# Designing a minibinder for a plant longin domain

How does a small protein grip a surface that mixes an exposed strand edge, greasy side chains and flexible positive charges? Backbone groups need hydrogen-bond partners, nonpolar groups need cover, and charged groups give up their water only at a cost. This is the problem posed by the target, a longin domain-containing protein from flowering plants (Mesangiospermae).

Target sequence: MAILYALVARGTVVLAEFSAVTGNTGAVARRILEKLPPESDSRLCFSQDRYIFHVLRSDGITFLCMANDTFGRRLPFSYLEDIHMRFMKNYGRVAHSALAYAMNDEFSRVLHQQMEFFSSNPSADTLNRGGI

Starting binder, 68 residues: MRKFKLTKEFMEGMLELFEKDGLDVEINPEDVEDPEHRELIKAINKAKDPEEKRRLMEKVIRIVEEQQ

This is the structural model for those sequences.
Amino acid sequence: MAILYALVARGTVVLAEFSAVTGNTGAVARRILEKLPPESDSRLCFSQDRYIFHVLRSDGITFLCMANDTFGRRLPFSYLEDIHMRFMKNYGRVAHSALAYAMNDEFSRVLHQQMEFFSSNPSADTLNRGGI
Amino acid sequence: MRKFKLTKEFMEGMLELFEKDGLDVEINPEDVEDPEHRELIKAINKAKDPEEKRRLMEKVIRIVEEQQ
Repeated sequence: MAILYALVARGTVVLAEFSAVTGNTGAVARRILEKLPPESDSRLCFSQDRYIFHVLRSDGITFLCMANDTFGRRLPFSYLEDIHMRFMKNYGRVAHSALAYAMNDEFSRVLHQQMEFFSSNPSADTLNRGGI
Repeated sequence: MRKFKLTKEFMEGMLELFEKDGLDVEINPEDVEDPEHRELIKAINKAKDPEEKRRLMEKVIRIVEEQQ
């Protein structure tokens, strides 16, 4: 599976996450969150060994995923755009005041399902760009 | 997307992630407001030698510190 970890956060408050791997990925992701600039929209990448953490800051919310470096940046950012759209549609009004893990029970499933979809469908990048 | 201003605090954080966690940051220069800072970011992104990357990041920290 190309995308191995994802989270949605407001600042350092994690609202939902899913990991397909064991280890310290969540701890590394949280250290990245601690260093991100407040409120700026941005796209950042952090390379560690054979993995890349992709960060999309949009609408005051952080969307982060980790993928193996062999998949490039387009597919992981397309995944982040997809979960951004889904998350903000369902939780946009409450995300800015929600407590830690408030959306995890529901949205962790979405994070996982879309990981499988984008990992199994190399053309998902094209489908997301066409599916406004 | 809104462009952001590099700060001492941000760049120190990136250096810390690099030094302590082995996280090699890539910042999109087009997201950076100041044109001089953009050129420094391009140089950081291209640096493959860890010592050179560290020196460039430290240089940026000193530059932005003087501007704050």

All structures and binding outcomes here are computed, and none has been checked by experiment. Each variant is compared with its parent, the best design up to that point, and changes always refer to binder residues.

## K46R

Binder Lys46, in the second helix, has no lasting contact with the target. Does K46R bring stronger predicted binding than the parent's?

Result: No; predicted binding about matches the parent's. Arg46 also stays clear of the target and preserves the charge, so the interface probably sees little difference. The change is not kept.

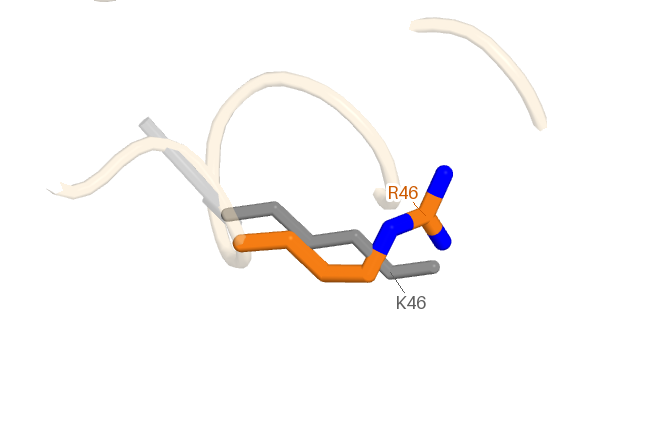
K46R, with the old side chain gray and the new one orange; target residues, blue in close-ups, are too distant to appear here. The close-ups each come from a single predicted structure, whose polar contacts are dashed; only those that persist from model to model count as bonds in the text.

## M14D/D24L

In the binder's first helix, Met14 rests against target Lys35 and Phe46. In its strand, Asp24 shares a backbone hydrogen bond with target Ser47. What happens to binding with M14D/D24L?

Result: Predicted binding gets much weaker, and the parent stays. The binder can no longer be placed reliably, so there are no new contacts to read. A carboxylate pressed against an aromatic surface is a plausible cause, although the two changes are not separated.

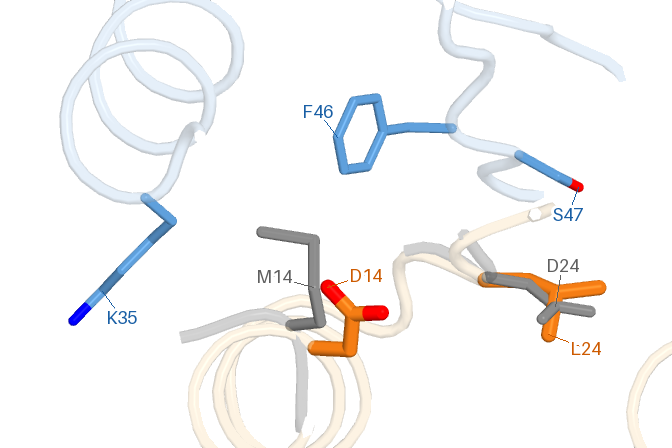
M14D/D24L, with target Lys35, Phe46 and Ser47.

## L17Y/D31R

Binder Leu17, in the first helix, touches target Arg31, Ile32, Lys35 and Phe46. The binder's loop residue Asp31 hydrogen-bonds to the backbone of target Arg43. Is L17Y/D31R a gain, a loss or a wash?

Result: A large predicted loss, and both changes are dropped. Tyr17 lies against target Ile32, Lys35, Leu36 and Phe46 and hydrogen-bonds to the backbones of Ile32 and Leu36. The binder's new Arg31 puts a positive charge beside target Arg43, while binder Met1 and Phe4 each lose part of their hold on the target loop. Charge repulsion, the bulk of tyrosine or both may outweigh the added hydrogen bonds.

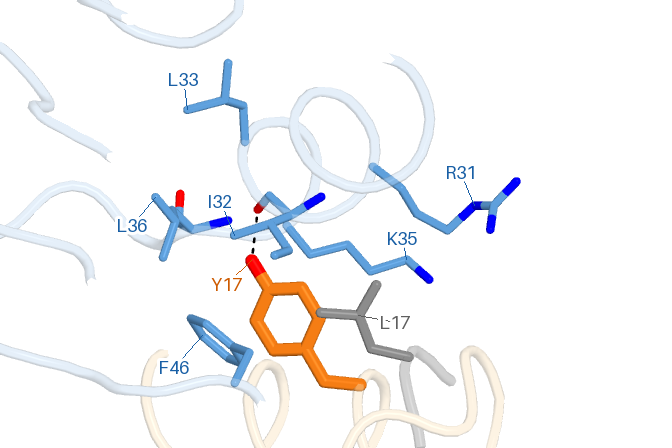
L17Y, with target Arg31, Ile32, Lys35, Leu36 and Phe46.

## M1W/E16Y

The binder's terminal Met1 lies on target Asp41, Ser42 and Arg43, and its helical Glu16 forms a salt bridge with target Lys35. Does M1W/E16Y strengthen modelled binding?

Result: No; modelled binding is about level with the parent, which is retained. Trp1 touches target Ser42 and Arg43, and Tyr16 leans on Lys35 without a salt bridge. That bridge may be worth little, as is common for ion pairs exposed to water.

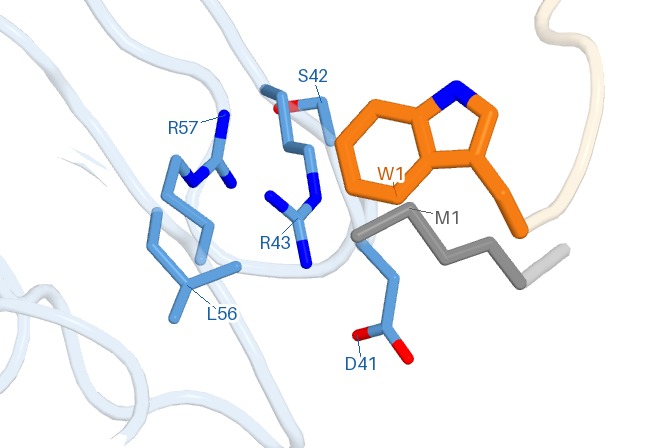
M1W, with target Asp41, Ser42 and Arg43.

## L23F

Binder Leu23, in the loop before the strand, sits among target Val28 and Ile32 from a helix and Phe46, Gln48 and Phe53 from the sheet. What happens to binding with L23F?

Result: Predicted binding improves greatly, and this variant becomes the parent. Phe23 touches the same residues, so its larger, flat ring probably fills this mostly nonpolar pocket more completely.

Farther along, binder Glu26 now rests on target Cys45, and binder Asn28 meets target Arg43 and forms a backbone hydrogen bond with it. Binder Met14 lets go of target Lys35, and binder Leu17 of target Arg31. A better seated anchor may allow the strands to pair over a longer stretch.

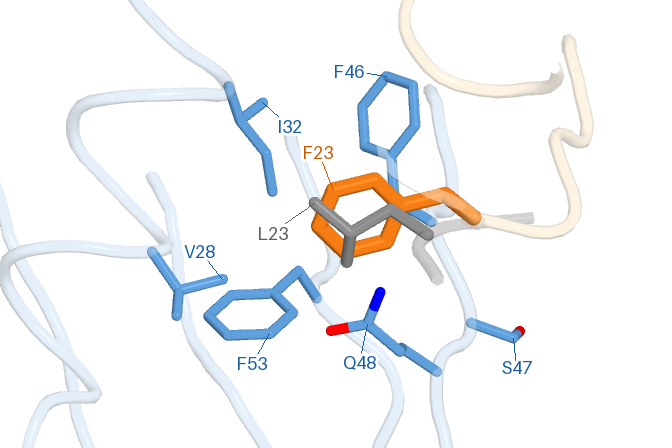
L23F, with target Val28, Ile32, Phe46, Gln48 and Phe53.

## V25L/I27S

On the binder strand, Val25 covers target Phe46 and Ile27 covers target Leu44. Is V25L/I27S a gain, a loss or a wash?

Result: A large predicted loss, with no dependable bound arrangement, so the parent stands. Valine and isoleucine branch at the beta carbon, a shape that favors strands. Both replacements lack that branching, and serine also removes nonpolar surface. Either change could be responsible.

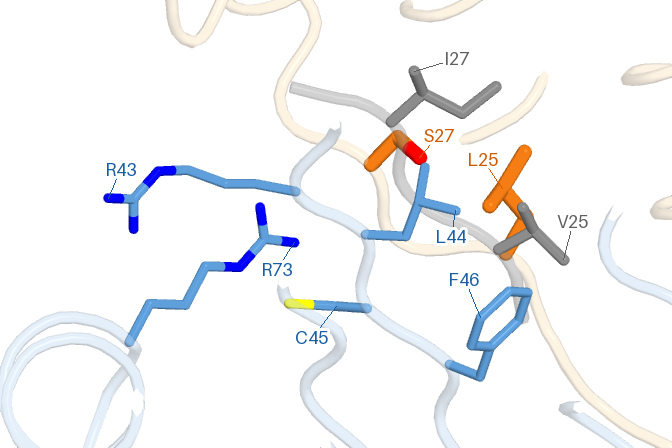
V25L/I27S, with target Leu44, Cys45 and Phe46.

## M1Q/D31Q

In this parent, binder Met1 touches target Asp41, Ser42, Arg43 and Leu56. Binder Asp31 touches Ser42 and holds Arg43 by both a salt bridge and a hydrogen bond to its backbone. Does M1Q/D31Q bring stronger predicted binding?

Result: No, predicted binding weakens sharply, and neither change is kept. Gln1 only grazes target Arg43 and Ile132. Gln31 keeps the hydrogen bond and the Ser42 contact but cannot form the salt bridge, and binder Glu26 slips off target Cys45. Losing the negative charge beside Arg43 is a reasonable suspect, though this pair does not isolate it.

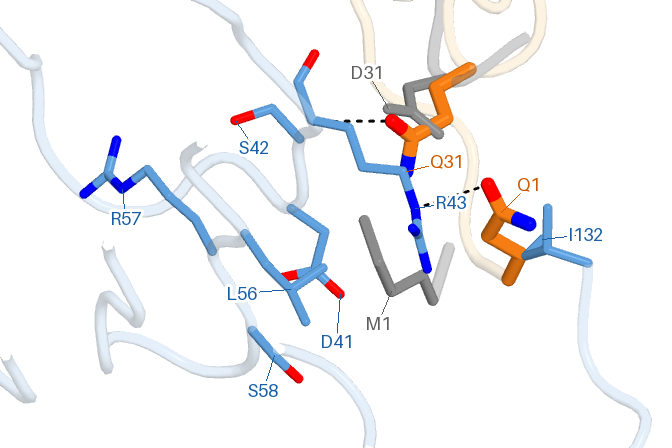
M1Q/D31Q, with target Asp41, Ser42, Arg43, Leu56 and Ile132.

## G13V/E16D

Binder Gly13, in the first helix, hardly reaches target Lys35, while binder Glu16 lies against that lysine and pairs with its charge. What happens to binding with G13V/E16D?

Result: Very little; computed binding is roughly unchanged, and the parent stays. Val13 meets target Lys35 and Pro37, but the shorter Asp16 loses touch with the target. Binder Asp21 gains contact with Lys35, and binder Leu17 leaves target Ile32. These small gains and losses may cancel.

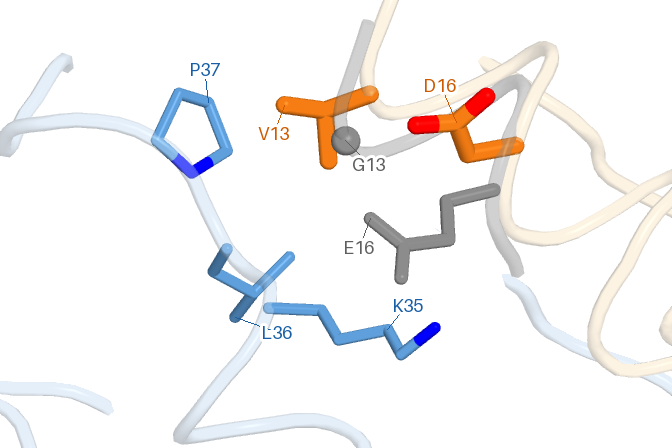
G13V/E16D, with target Lys35, Leu36 and Pro37.

## Q68E

Gln68 ends the binder chain and makes no persistent contact with the target. Is Q68E a gain, a loss or a wash?

Result: A predicted wash, and it is not carried forward. Glu68 finds no partner either. An added negative charge seems to do little when it is away from the target's basic residues.

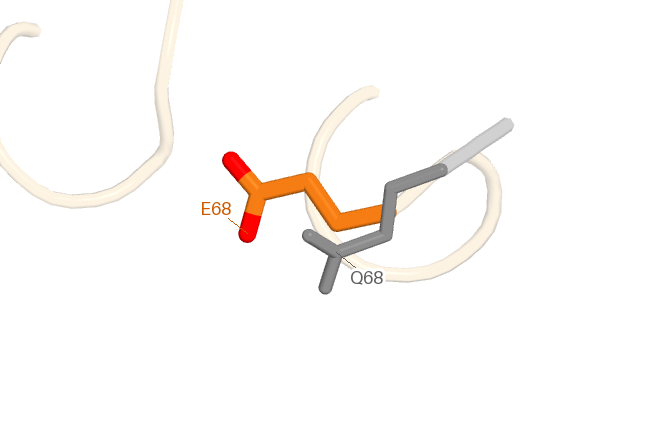
Q68E, with no target residue near enough to draw.

## G13R/L17I

Binder Gly13 just brushes target Lys35. One helical turn along, binder Leu17 touches target Ile32, Lys35 and Phe46. Does G13R/L17I bring stronger predicted binding?

Result: Yes, stronger binding is predicted, and both changes enter the parent. Arg13 lies along target Lys35 and Pro37 and hydrogen-bonds to the backbones of Lys35 and Leu36. Ile17 keeps Lys35 and Phe46 but not Ile32.

Binder Met14 now reaches target Pro37, binder Asp21 touches Lys35, and the backbone of binder Gly22 bonds to target Gln48. Binder Glu16 gives up Lys35, and binder Phe10 leaves target Leu44. Arginine plausibly helps by satisfying carbonyls left exposed where the target helix ends, but this variant alone cannot divide the credit.

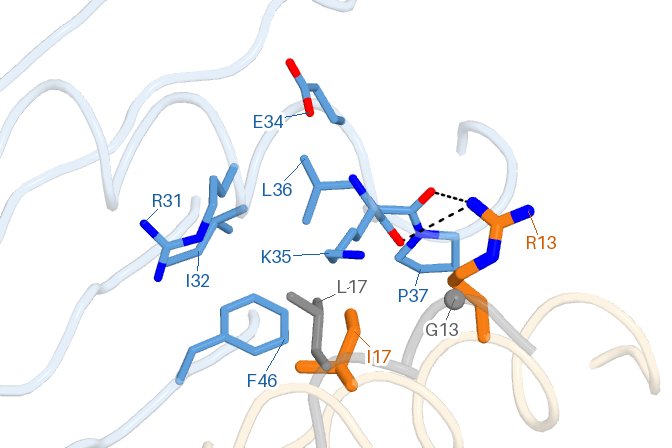
G13R/L17I, with target Ile32, Lys35, Leu36, Pro37 and Phe46.

## E26M

Binder Glu26 touches target Cys45, pairs with its backbone and forms a salt bridge with target Arg73. What happens to binding with E26M?

Result: Predicted binding is roughly unchanged, so Glu26 stays. Met26 preserves the backbone bond and rests against Arg73. The salt bridge appears dispensable, or the new packing makes up for it.

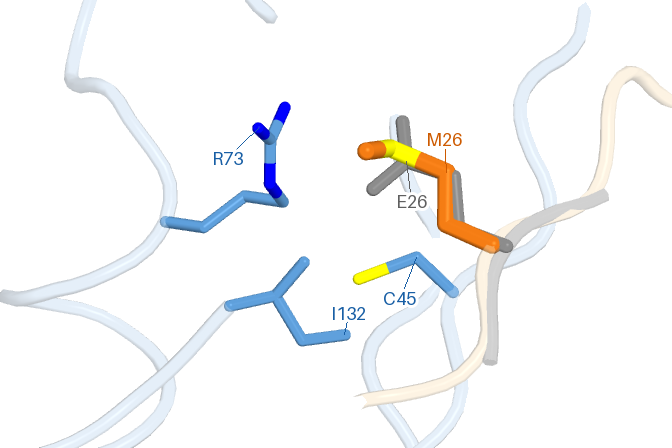
E26M, with target Cys45, Arg73 and Ile132.

## I27V

The binder's strand residue Ile27 sits against target Leu44. Is I27V a gain, a loss or a wash?

Result: A wash in the prediction, and the parent is retained. Val27 still covers Leu44. It is smaller but remains nonpolar and beta-branched, which may be why it is tolerated while the variant containing Ser27 fares poorly.

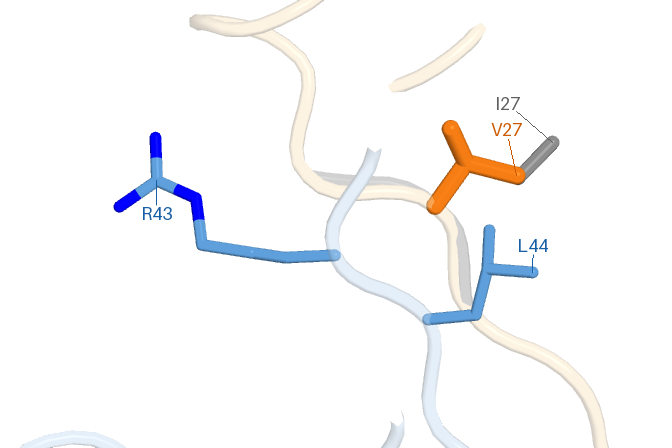
I27V, with target Arg43 and Leu44.

## D24Y

Binder Asp24 meets target Ser47 backbone to backbone. Does D24Y strengthen modelled binding?

Result: No; modelled binding about matches the parent's, and Asp24 stays. Tyr24 makes the same bond, which needs no particular side chain. This tolerance suggests that M14D is the more damaging half of M14D/D24L, although Leu24 is not tested alone.

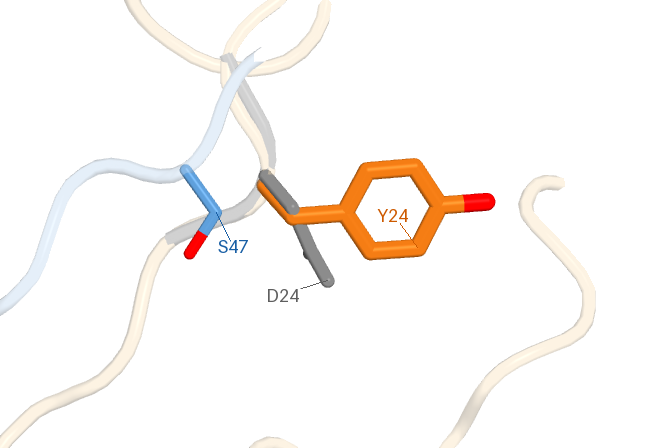
D24Y, with target Ser47.

## F10Y/F23L

Binder Phe10, in the first helix, rests on target Pro37. Binder Phe23 contacts target Val28, Ile32, Phe46, Ser47, Gln48 and Phe53. What happens to binding with F10Y/F23L?

Result: Predicted binding gets weaker, and the parent stands. Tyr10 keeps Pro37, reaches target Ser40 and hydrogen-bonds to Ser42. Leu23 loses Ser47 and Phe53, and the backbones of binder Asp21 and Gly22 release Gln48, although Asp21 gains a salt bridge with target Arg31. Given the effect of L23F alone, a less well filled pocket is the likelier cause.

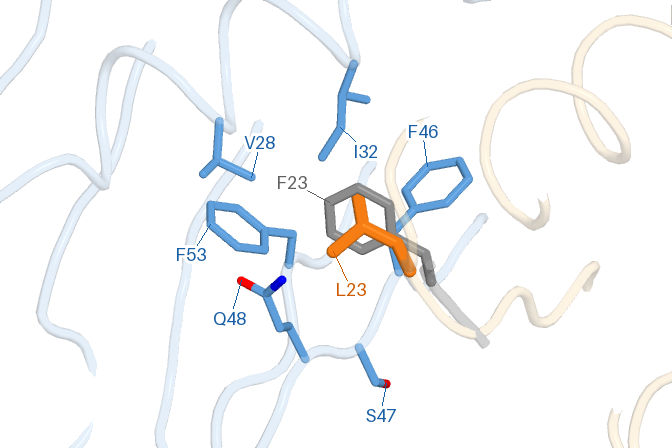
F23L, with target Val28, Ile32, Phe46, Ser47, Gln48 and Phe53.

## E30W

Binder Glu30, in the loop after the strand, forms a salt bridge with target Arg43. Is E30W a gain, a loss or a wash?

Result: A predicted wash, and the change is set aside. Trp30 only skims Arg43. Binder Asp31 also pairs with that arginine, which may make the charge at position 30 redundant.

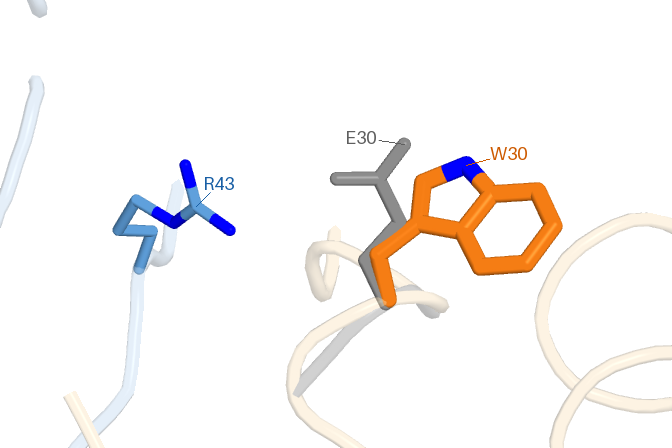
E30W, with target Arg43.

## M1D

In the current parent, binder Met1 touches only target Arg43. Does M1D bring stronger predicted binding?

Result: No; predicted binding stays near that of the parent, which is kept. Asp1 has no stable contact, so this terminus seems to contribute little. That points toward D31Q as the trouble in M1Q/D31Q, with the caution that Met1 has more contacts in that earlier parent.

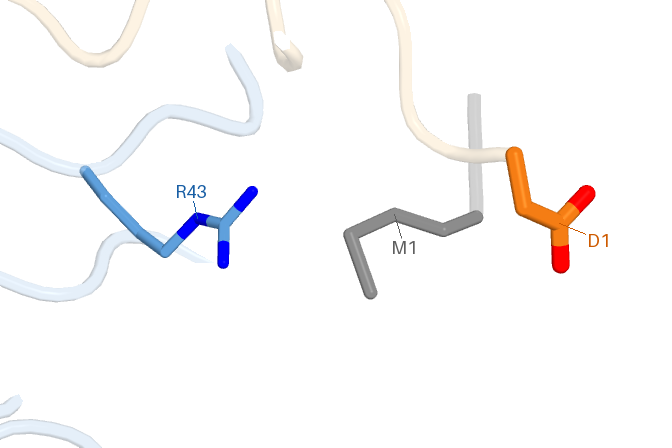
M1D, with target Arg43.

## F4L/R13G

Phe4, in the binder's opening loop, lies on target Ser40 and Ser42. Binder Arg13 touches target Lys35 and Pro37 and bonds to the backbones of Lys35 and Leu36. What happens to binding with F4L/R13G?

Result: Computed binding gets weaker, and both changes are dropped. Leu4 makes only glancing contact with target Ser40, Asp41 and Ser42, and Gly13 loses the arginine's hydrogen bonds. Binder Phe10 and Glu16 regain target Leu44 and Lys35, respectively, apparently without making up the difference. This fits a useful role for Arg13, though Phe4 may matter too.

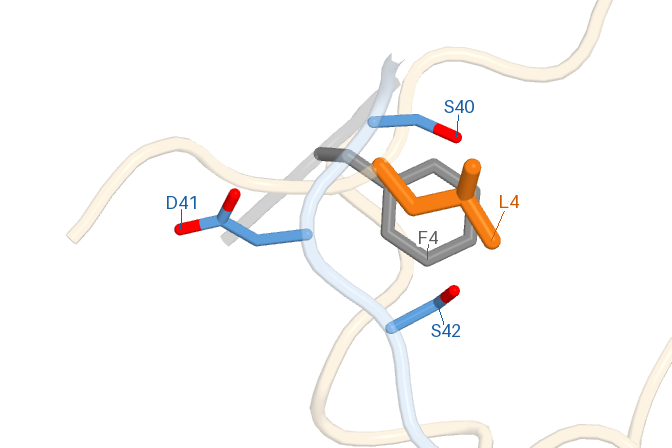
F4L, with target Ser40, Asp41 and Ser42.

## F23Y

Binder Phe23 occupies the pocket between the target's helix and sheet, reaching Val28 and Phe53. Is F23Y a gain, a loss or a wash?

Result: A predicted wash, so Phe23 stays. Tyr23 touches target Ile32, Phe46 and Gln48 but loses Val28, Ser47 and Phe53, and binder Asp21 loses its backbone bond to Gln48. The contacts do not explain why this costs so little; perhaps the aromatic ring itself matters most.

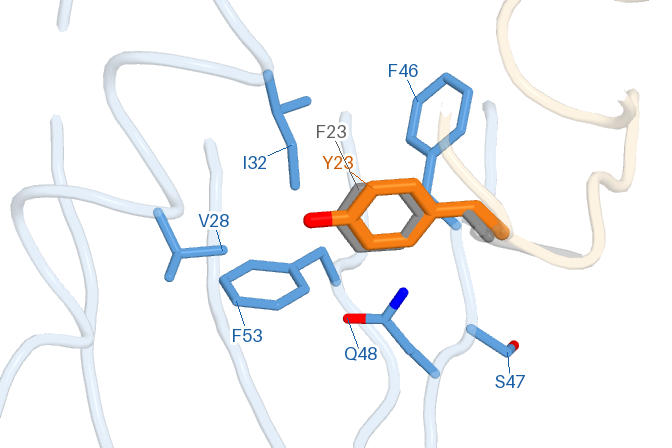
F23Y, with target Val28, Ile32, Phe46, Gln48 and Phe53.

## The design with G13R/L17I/L23F

The best design overall carries G13R/L17I/L23F. Its interface is modelled with confidence, and its predicted binding is far better than that of the starting binder.

Final sequence: MRKFKLTKEFMERMLEIFEKDGFDVEINPEDVEDPEHRELIKAINKAKDPEEKRRLMEKVIRIVEEQQ

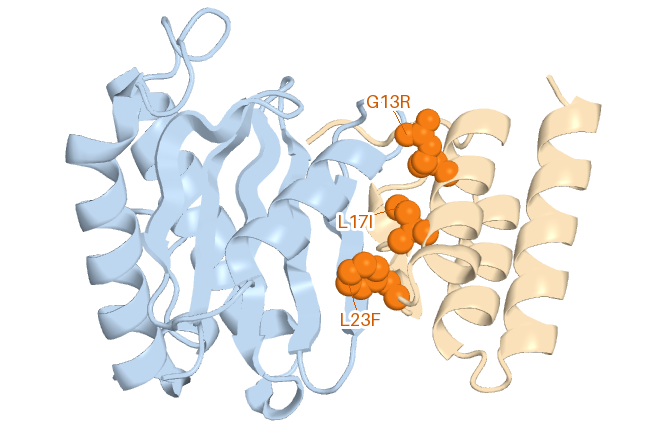
The whole final complex, with the target pale blue, the binder pale orange and the side chains from G13R/L17I/L23F as orange spheres.

## What this target wants from a binder

The predictions favor an aromatic anchor at binder position 23, in the pocket around target Ile32 and Phe46. Phenylalanine is much better than leucine, and tyrosine does about as well as phenylalanine. Beside the anchor, they favor a strand and adjoining loop whose backbone at positions 24, 26 and 28 pairs with target Ser47, Cys45 and Arg43. The side chains at 24 and 26 have some freedom.

The remaining preferences rest mostly on paired changes and are less certain. Nonpolar binder residues at 14, 17, 25 and 27 cover target Leu44 and Phe46, with either isoleucine or valine serving at 27. Arginine at 13, introduced with isoleucine at 17, reaches the backbone at the end of the target helix. Aspartate at 31 complements target Arg43, and phenylalanines at 4 and 10 cover the target stretch from Pro37 to Ser42.

The predictions disfavor variants that put charged or small polar groups on the nonpolar patch, shrink the anchor, or replace the acid at 31 with a neutral or positive residue. The changes tried at binder positions 1, 16, 30, 46 and 68 offer no predicted gain.